# Redesigning an antibody against a Traorella RDAC family protein

The target is an RDAC family protein from Traorella, and the sequence shown may be one domain of it.

Target sequence: MAEINFSHIFDINQLFKKKEIDYSIHLFGGCSSCGAYLICEGETVERKQLEAIMNDYFKEKWLKVHLSDDLSLSVESLLK

Starting antibody, heavy and light variable domains, each numbered sequentially: VH: QVQLVQSGAEVKKPGSSVKVSCKASGYTFSLYPINWVRQAPGQGLEWMGEILDLFGAVYYNEKFKAKATITADKSTSTAYMELSSLRSEDTAVYYCARIDHPNSLGLSYWGQGTTVTVSS VL: DIQMTQSPSSLSASVGDRVTITCRASQDVDSLLNWYQQKPGKAPKLLIYYKGRLASGVPSRFSGSGSGTDFTFTISSLQPEDIATYFCQQVLSSPWTFGGGTKVEIK

The two are predicted to dock like this:
């Protein structure tokens, strides 16, 4: 089952800080099944660039994310 | 500076409804969820639900799904919670609150609370 | 729902005493455990998040620790201004749930 969990949230936010990307990733609903989204906290970055950076992280977890123009995230499993 | 300011205390009769407001300032309202937490007299805290205006999404604690309706008005940066069919056990202080940042999920910003008293 | 059981429900201690409050979750909540202080007539105040991290501006006499389902909150040297009720909260899964509270009083 493909879900974004708190461990992913923590890691992506650390990655954004390290790369000086002024975005943060959030869970809505207090659980992974409720959804995830980004907030832009400073300079904007192209959505495809953000998506690529996140997917570089997620591919090692066998996951792929899609970032919509409203900054909501969907996730699919790269397994099976 | 993040601030949450709630509407004033309400005294209501059983069977009526009440709408509590929570006006947010100091941040972009639509980007962070507003949470609602209740506290009955002498009791602990219960999370009721949250609204994220950005997506028009509301999640409820199942316990309160038939009692509460949570809405938001982006143009005034205000969240609302309406309680219907009030009963004496709905007497409580109702708080709105917001997380500090996503890696904590800790509720750092709280409204002052709205006391709702249901009595005949 | 994940139940959070706090103990004790109340305690009295002298200024300068070490105070310990425990919180037990009905299932593993990872490290997603917060602690709040609430004074009478006031909104709760976040003290500790992610089991042991201090919120901004919180004095270092407050600490948290634990693992799995058992968590501990400690006031290393109780001060008069620490009279309050303390609550734990899990944020692993919806609905987020709080412990029943521990009322701390000065002898």

Every structure and every binding effect described here comes from computation; none has been measured in the laboratory.

## Trial 1: heavy P33K

The first replacement puts lysine in place of proline at heavy position 33, in CDR-H1. The modelled interface stays about the same, so P33 is kept. In the starting design, P33 rests against the target's F28. K33 keeps that contact, and its side chain adds a hydrogen bond to the backbone of the target's L27. Heavy H101 also gains contact with the target's N13. These additions bring no predicted benefit, and the contacts do not show why.

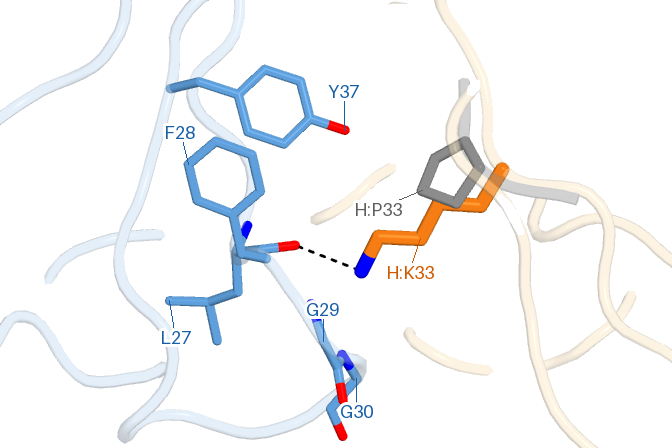
Close-up of heavy P33K, with the old side chain gray, the new one orange, and target residues L27, F28, G29, G30 and Y37 blue. The close-ups each come from a single predicted structure, whose polar contacts are dashed; the text goes by what most predictions agree on, which may be fewer bonds.

## Trial 2: light V91I and light L92F

Two neighbors in CDR-L3 change together: valine to isoleucine at light 91 and leucine to phenylalanine at light 92. With both in place the modelled interface improves, and the pair is carried forward. V91 only grazes the target's G30, whereas I91 makes a light contact with the target's F6. L92 lightly touches G30 and C31, but F92 has no lasting contact of its own. Nearby, light Y50 moves from the target's F6 to its F10. The larger I91 probably suits the nonpolar F6, though the two replacements are never separated.

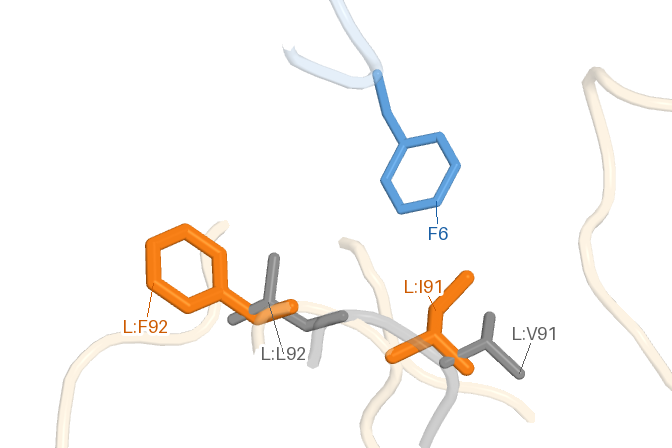
Close-up of light V91I and light L92F, with target residue F6.

## Trial 3: heavy L52V

Valine replaces leucine at heavy 52, in CDR-H2. The modelled interface deteriorates, and L52 stays. Both side chains lie against the target's F28 and Y37, so the list of partners at this position does not change. What disappears is a neighboring contact, between heavy A57 and F28. A likely reason is size: valine is smaller than leucine and fills less space beside two aromatic residues.

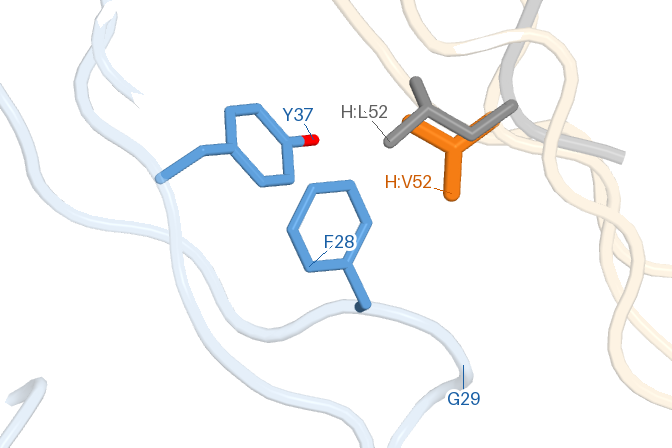
Close-up of heavy L52V, with target residues F28, G29 and Y37.

## Trial 4: heavy Y32I and heavy L52Q

Here isoleucine replaces tyrosine at heavy 32, in CDR-H1, and glutamine replaces leucine at heavy 52. The modelled interface deteriorates sharply, and neither replacement is kept. In the best design so far, Y32 lies against the target's H26 and I39, while L52 covers F28 and Y37. The variant cannot be placed reliably, so its new contacts are unknown. Polar glutamine is probably a poor match for the surface L52 covers, but the share owed to Y32I cannot be told.

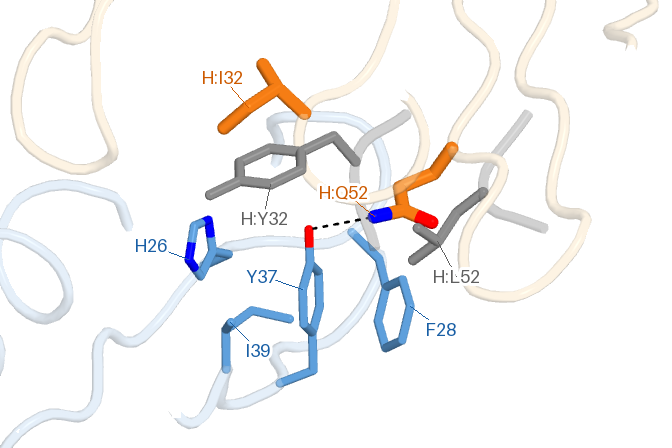
Close-up of heavy Y32I and heavy L52Q, with target residues H26, F28, Y37 and I39.

## Trial 5: heavy L52K and heavy N103I

Lysine now takes heavy 52, and isoleucine replaces asparagine at heavy 103, in CDR-H3. Together they cause a large predicted loss, and the best design so far is unchanged. N103 normally touches the target's F10 and N13 and forms a hydrogen bond with N13. Isoleucine's side chain cannot form that bond, and lysine brings a charge to the nonpolar site of L52. Either could contribute, but the model gives no dependable position for the variant and the trial does not separate them.

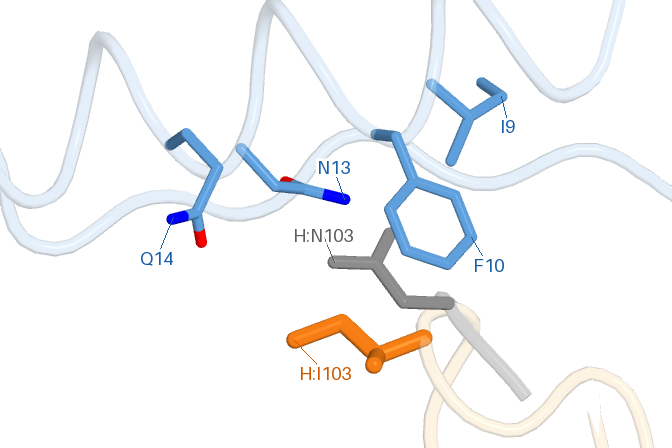
Close-up of heavy N103I, the variant laid onto the earlier design's pose, with target residues I9, F10, N13 and Q14.

## Trial 6: heavy L52Y and heavy A57G

Both replacements fall in CDR-H2: tyrosine for leucine at heavy 52 and glycine for alanine at heavy 57. The modelled interface becomes far worse, and both are dropped. Before the change, L52 contacts the target's F28 and Y37, and A57 also touches F28. No trustworthy arrangement is predicted afterward. Tyrosine may be too bulky for the space leucine occupies, while glycine has no side chain to offer F28; the result belongs to the pair.

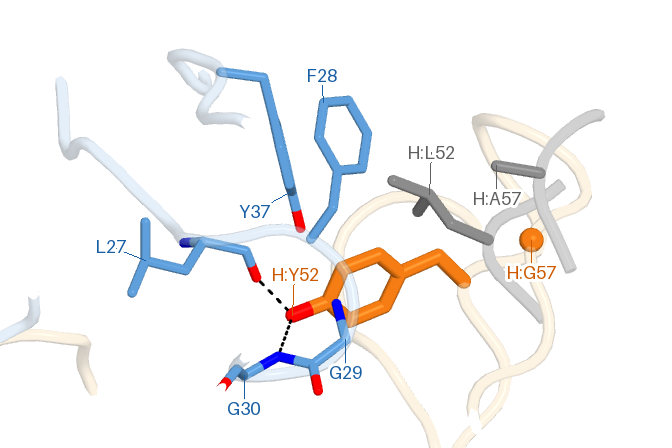
Close-up of heavy L52Y and heavy A57G, with target residues L27, F28, G29, G30 and Y37.

## Trial 7: heavy P33G

Glycine is tried at heavy 33. The modelled interface deteriorates, so P33 remains. In the best design so far, P33 lightly touches the target's F28 and Y37; G33 keeps no lasting contact. Elsewhere, heavy F55 loses F28, and light Y50 shifts from F10 to F6. The probable cause is the missing side chain, which fits with K33 in Trial 1: it kept its contact with F28 and cost nothing.

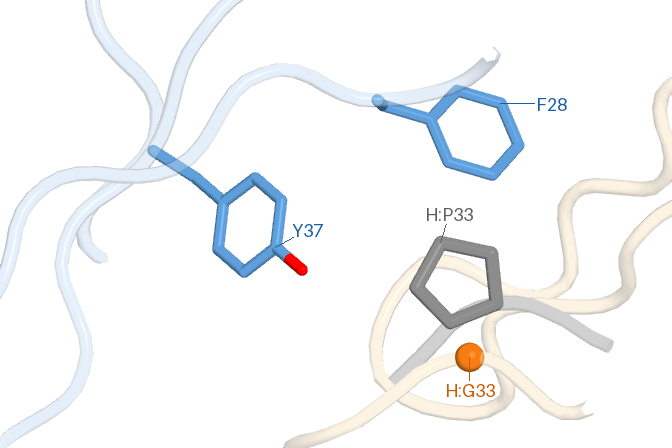
Close-up of heavy P33G, with target residues F28 and Y37.

## Trial 8: heavy L54E

Glutamate replaces leucine at heavy 54, in CDR-H2. This single replacement makes the modelled interface far worse, and L54 is retained. L54 lies against the target's Y37. With E54 the model finds no reliable placement, so there are no new contacts to compare. Putting a negative charge where a nonpolar side chain met an aromatic ring is the likely problem.

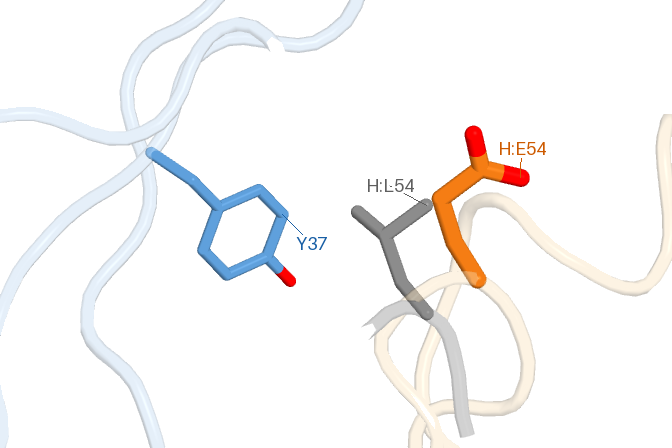
Close-up of heavy L54E, with target residue Y37.

## Trial 9: heavy L31S, heavy P33L, heavy L105D and light L32F

Four replacements arrive at once, in CDR-H1 (L31S, P33L), CDR-H3 (L105D) and CDR-L1 (light L32F). The modelled interface deteriorates greatly, and none is carried forward. Beforehand, L31 contacts the target's I39 and its backbone hydrogen-bonds to Y37. P33 lightly touches F28 and Y37, while heavy L105 and light L32 both meet F6. The variant's position is too uncertain to interpret. A charged aspartate facing F6 is a plausible contributor, but the four effects cannot be divided.

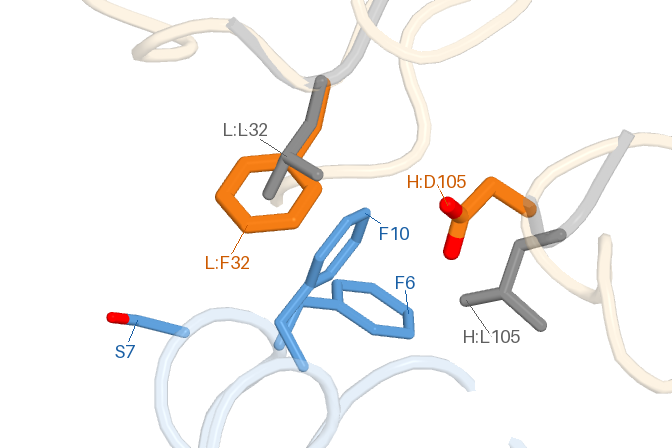
Close-up of heavy L105D and light L32F, the variant laid onto the earlier design's pose, with target residues F6, S7 and F10.

## Trial 10: heavy N103S

Serine replaces asparagine at heavy 103. The modelled interface is worse, and N103 stays. Serine retains the contact with the target's F10 and the hydrogen bond to N13, but no longer rests against N13. Being smaller, it probably covers less of the target even though its polar link survives.

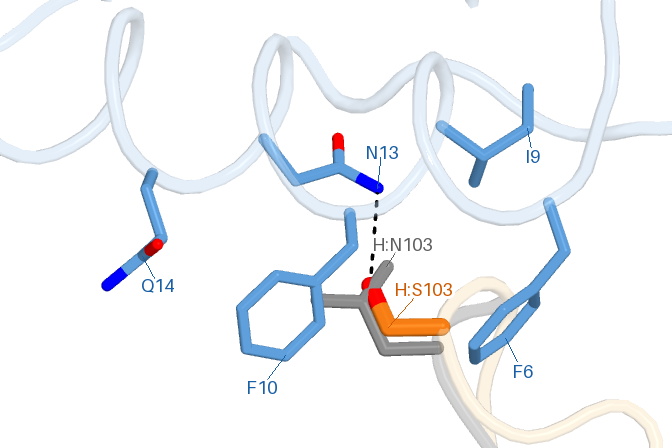
Close-up of heavy N103S, with target residues F6, I9, F10, N13 and Q14.

## Trial 11: heavy E50H, heavy L52Y, heavy F55H and light L32M

Three CDR-H2 replacements, E50H, L52Y and F55H, are combined with L32M in CDR-L1 of the light chain. The modelled interface suffers a large loss, and all four are set aside. In the best design so far, E50 touches the target's G29 and its side chain hydrogen-bonds to that residue's backbone. L52 covers F28 and Y37; F55 reaches F28, Y37, D70 and S72; light L32 meets F6. No dependable pose follows, so the contacts cannot show which change matters most.

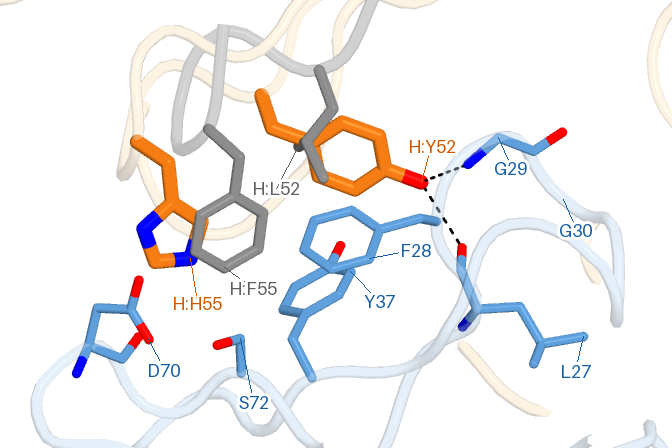
Close-up of heavy L52Y and heavy F55H, with target residues L27, F28, G29, G30, Y37, D70 and S72.

## Trial 12: heavy F55N and light F92E

Asparagine replaces phenylalanine at heavy 55, and glutamate replaces phenylalanine at light 92. The predicted result is again far worse, and both original residues stay. F55 spans the target's F28, Y37, D70 and S72, whereas light F92 has no lasting target contact. Losing the large aromatic side chain at heavy 55 is a likely contributor, but F92E may matter too, and the variant has no reliable pose.

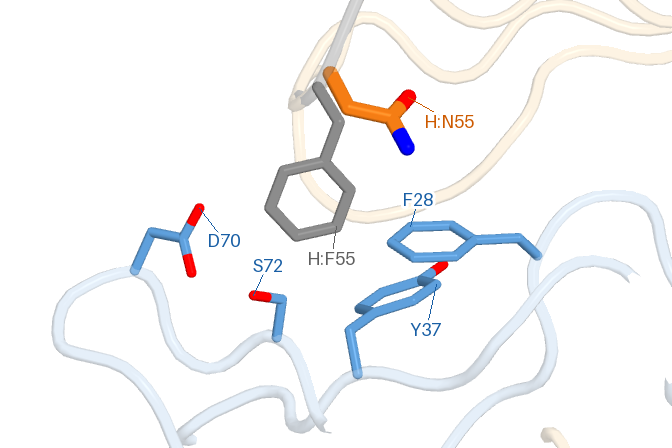
Close-up of heavy F55N, with target residues F28, Y37, D70 and S72.

## Trial 13: heavy Y59N, heavy P102I, heavy N103G and light Y50H

This set covers CDR-H2 (Y59N), CDR-H3 (P102I, N103G) and CDR-L2 (light Y50H). The modelled interface is essentially unchanged, and the best design so far stands. N59 touches the target's F28 and G29, where Y59 met G29 and C34. I102 loses P102's contact with H26, and G103 only brushes N13 and H26, without the former hydrogen bond to N13. H50 keeps Y50's contact with F10.

Around them, heavy P33 gains F28, heavy F55 trades S72 for G35, and light W96 gains F6, while heavy E50 loses its hydrogen bond to the backbone of G29. Gains and losses may offset one another, so no single replacement can be called harmless.

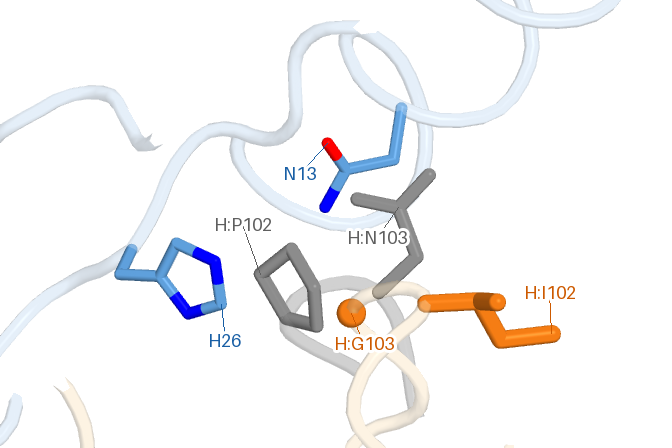
Close-up of heavy P102I and heavy N103G, the old binder laid onto the new pose, with target residues N13 and H26.

## Trial 14: heavy L105P

Proline replaces leucine at heavy 105, in CDR-H3. The modelled interface improves, and P105 joins the best design so far. Both residues rest against the target's F6, so the direct contact does not explain the gain. Around it, heavy P33 gains F28, heavy P102 gains I9 and light L32 gains N5, while heavy F55 loses F28. The added neighboring contacts may account for part of the benefit.

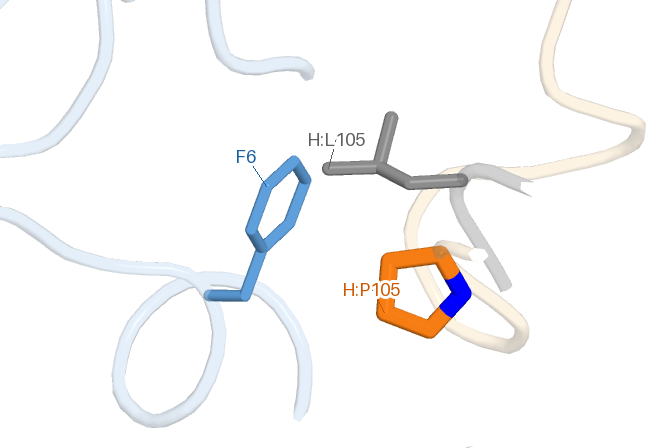
Close-up of heavy L105P, with target residue F6.

## Trial 15: heavy A57L

At heavy 57, leucine replaces alanine. The modelled interface improves, and L57 is carried forward. The partner is the target's F28 both before and after. Leucine's larger nonpolar side chain can probably cover more of that aromatic residue than alanine's.

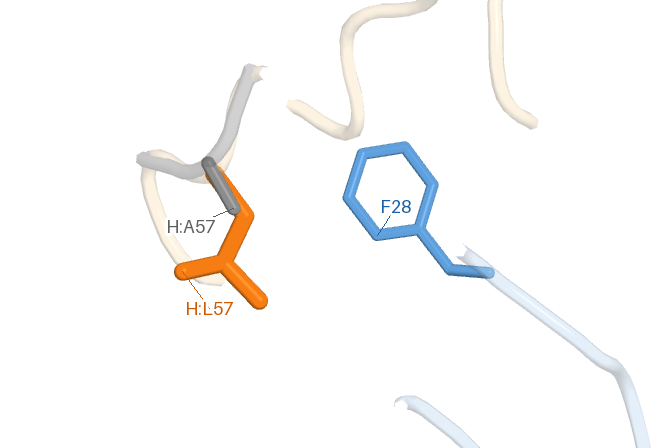
Close-up of heavy A57L, with target residue F28.

## Trial 16: heavy Y32L, heavy E50L, heavy P105S and light Y50F

Four positions change: heavy 32 in CDR-H1, heavy 50 in CDR-H2, heavy 105 in CDR-H3 and light 50 in CDR-L2. The modelled interface deteriorates by a large margin, and all four replacements are rejected. L32 only lightly touches the target's H26 and Y37, where Y32 rested firmly on H26. L50 contacts G29 but loses E50's contact with F28 and its hydrogen bond to the G29 backbone. S105 still meets F6. Light F50 touches F6 and F10 but gives up Y50's hydrogen bond to the F6 backbone.

Heavy F55 regains F28, yet heavy P33 loses F28, heavy P102 loses I9, and light D30 loses a hydrogen bond to S7. The lost polar links probably matter, since leucine and phenylalanine side chains cannot form them, but the shares remain unknown.

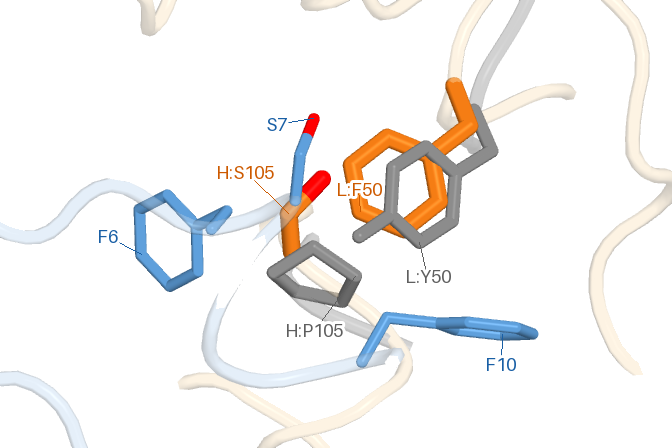
Close-up of heavy P105S and light Y50F, with target residues F6, S7 and F10.

## Trial 17: heavy P105L

This replacement returns leucine to heavy 105. The modelled interface gets worse, and P105 stays. Leucine still rests against the target's F6; the one recorded loss is heavy P102's contact with I9. That agrees with Trial 14, where P102 gained I9 when proline arrived, but the contacts offer only a partial explanation.

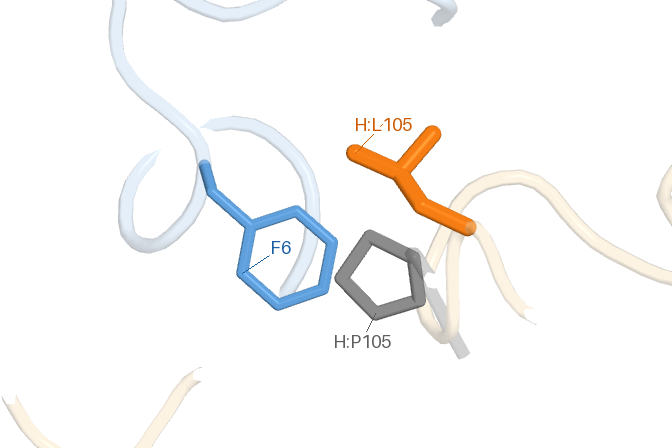
Close-up of heavy P105L, with target residue F6.

## Trial 18: heavy V58K, heavy I99M, heavy H101L and light S94T

The replacements lie in CDR-H2 (V58K), CDR-H3 (I99M, H101L) and CDR-L3 (light S94T). Together they improve the modelled interface, and all four are carried forward. K58, like V58, only grazes the target's F28. M99 reaches F6, where I99 had no lasting contact. L101 rests on I9 and H26, whereas H101 lightly touched N13 and S24. T94 makes only light contact with G29 and G30, less than S94 made with G30.

Heavy P102 moves from I9 and H26 to N13 and S24, light Y49 gains F10, and heavy N103 loses F10. The new nonpolar contacts of M99 and L101 probably help, though the trial does not isolate them.

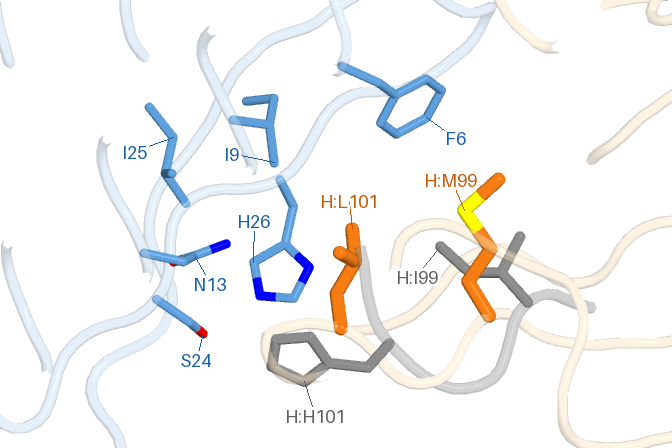
Close-up of heavy I99M and heavy H101L, with target residues F6, I9, N13, S24, I25 and H26.

## The design that results

The best design overall is the one reached in Trial 18. It carries heavy A57L, V58K, I99M, H101L and L105P, with light V91I, L92F and S94T. Its modelled interface is far better than the starting one.

Final antibody, heavy and light variable domains: VH: QVQLVQSGAEVKKPGSSVKVSCKASGYTFSLYPINWVRQAPGQGLEWMGEILDLFGLKYYNEKFKAKATITADKSTSTAYMELSSLRSEDTAVYYCARMDLPNSPGLSYWGQGTTVTVSS VL: DIQMTQSPSSLSASVGDRVTITCRASQDVDSLLNWYQQKPGKAPKLLIYYKGRLASGVPSRFSGSGSGTDFTFTISSLQPEDIATYFCQQIFSTPWTFGGGTKVEIK

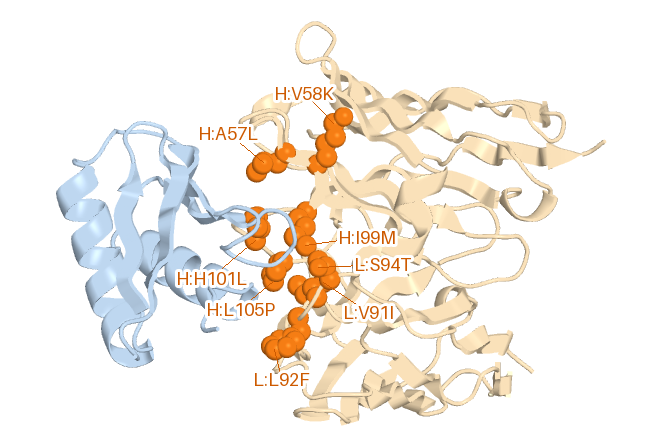
The whole final complex, with the target pale blue, the binder pale orange, and side chains that differ from the start shown as orange spheres.

## What this target wants from a binder

The predictions favor a nonpolar CDR-H2 surface against the target's F28 and Y37. Leucine suits heavy 52: valine alone is worse, and glutamine, lysine and tyrosine all appear in combinations that fare far worse. Heavy 54 also calls for a nonpolar residue, and the glutamate result is the clearest warning against charge there. At heavy 57, leucine is favored over alanine. Phenylalanine is the safer choice at heavy 55, though histidine and asparagine were tried only alongside other replacements.

In CDR-H1, heavy 33 needs a side chain that can touch F28. Proline and lysine serve about equally, while glycine is worse. Keeping Y32 is prudent, but its replacements were never tested alone.

Around the target's F6, I9 and F10, the predictions favor proline over leucine at heavy 105, a comparison that holds in both directions. They also favor sets containing M99 and L101 in the heavy chain and I91 in the light chain, without proving each one's worth. Light L32 and Y50 supply further contacts here, and the evidence on replacing them is mixed with other changes.

Polar side chains earn their place where they have a partner. Heavy E50 bonds to the backbone of G29, and asparagine at heavy 103 is favored over serine, although glycine there was tolerated within one combination. The main things to avoid are charge facing Y37, shrinking the side chains that cover F28, and judging a replacement by its contact list alone: several outcomes changed while the listed partners stayed the same.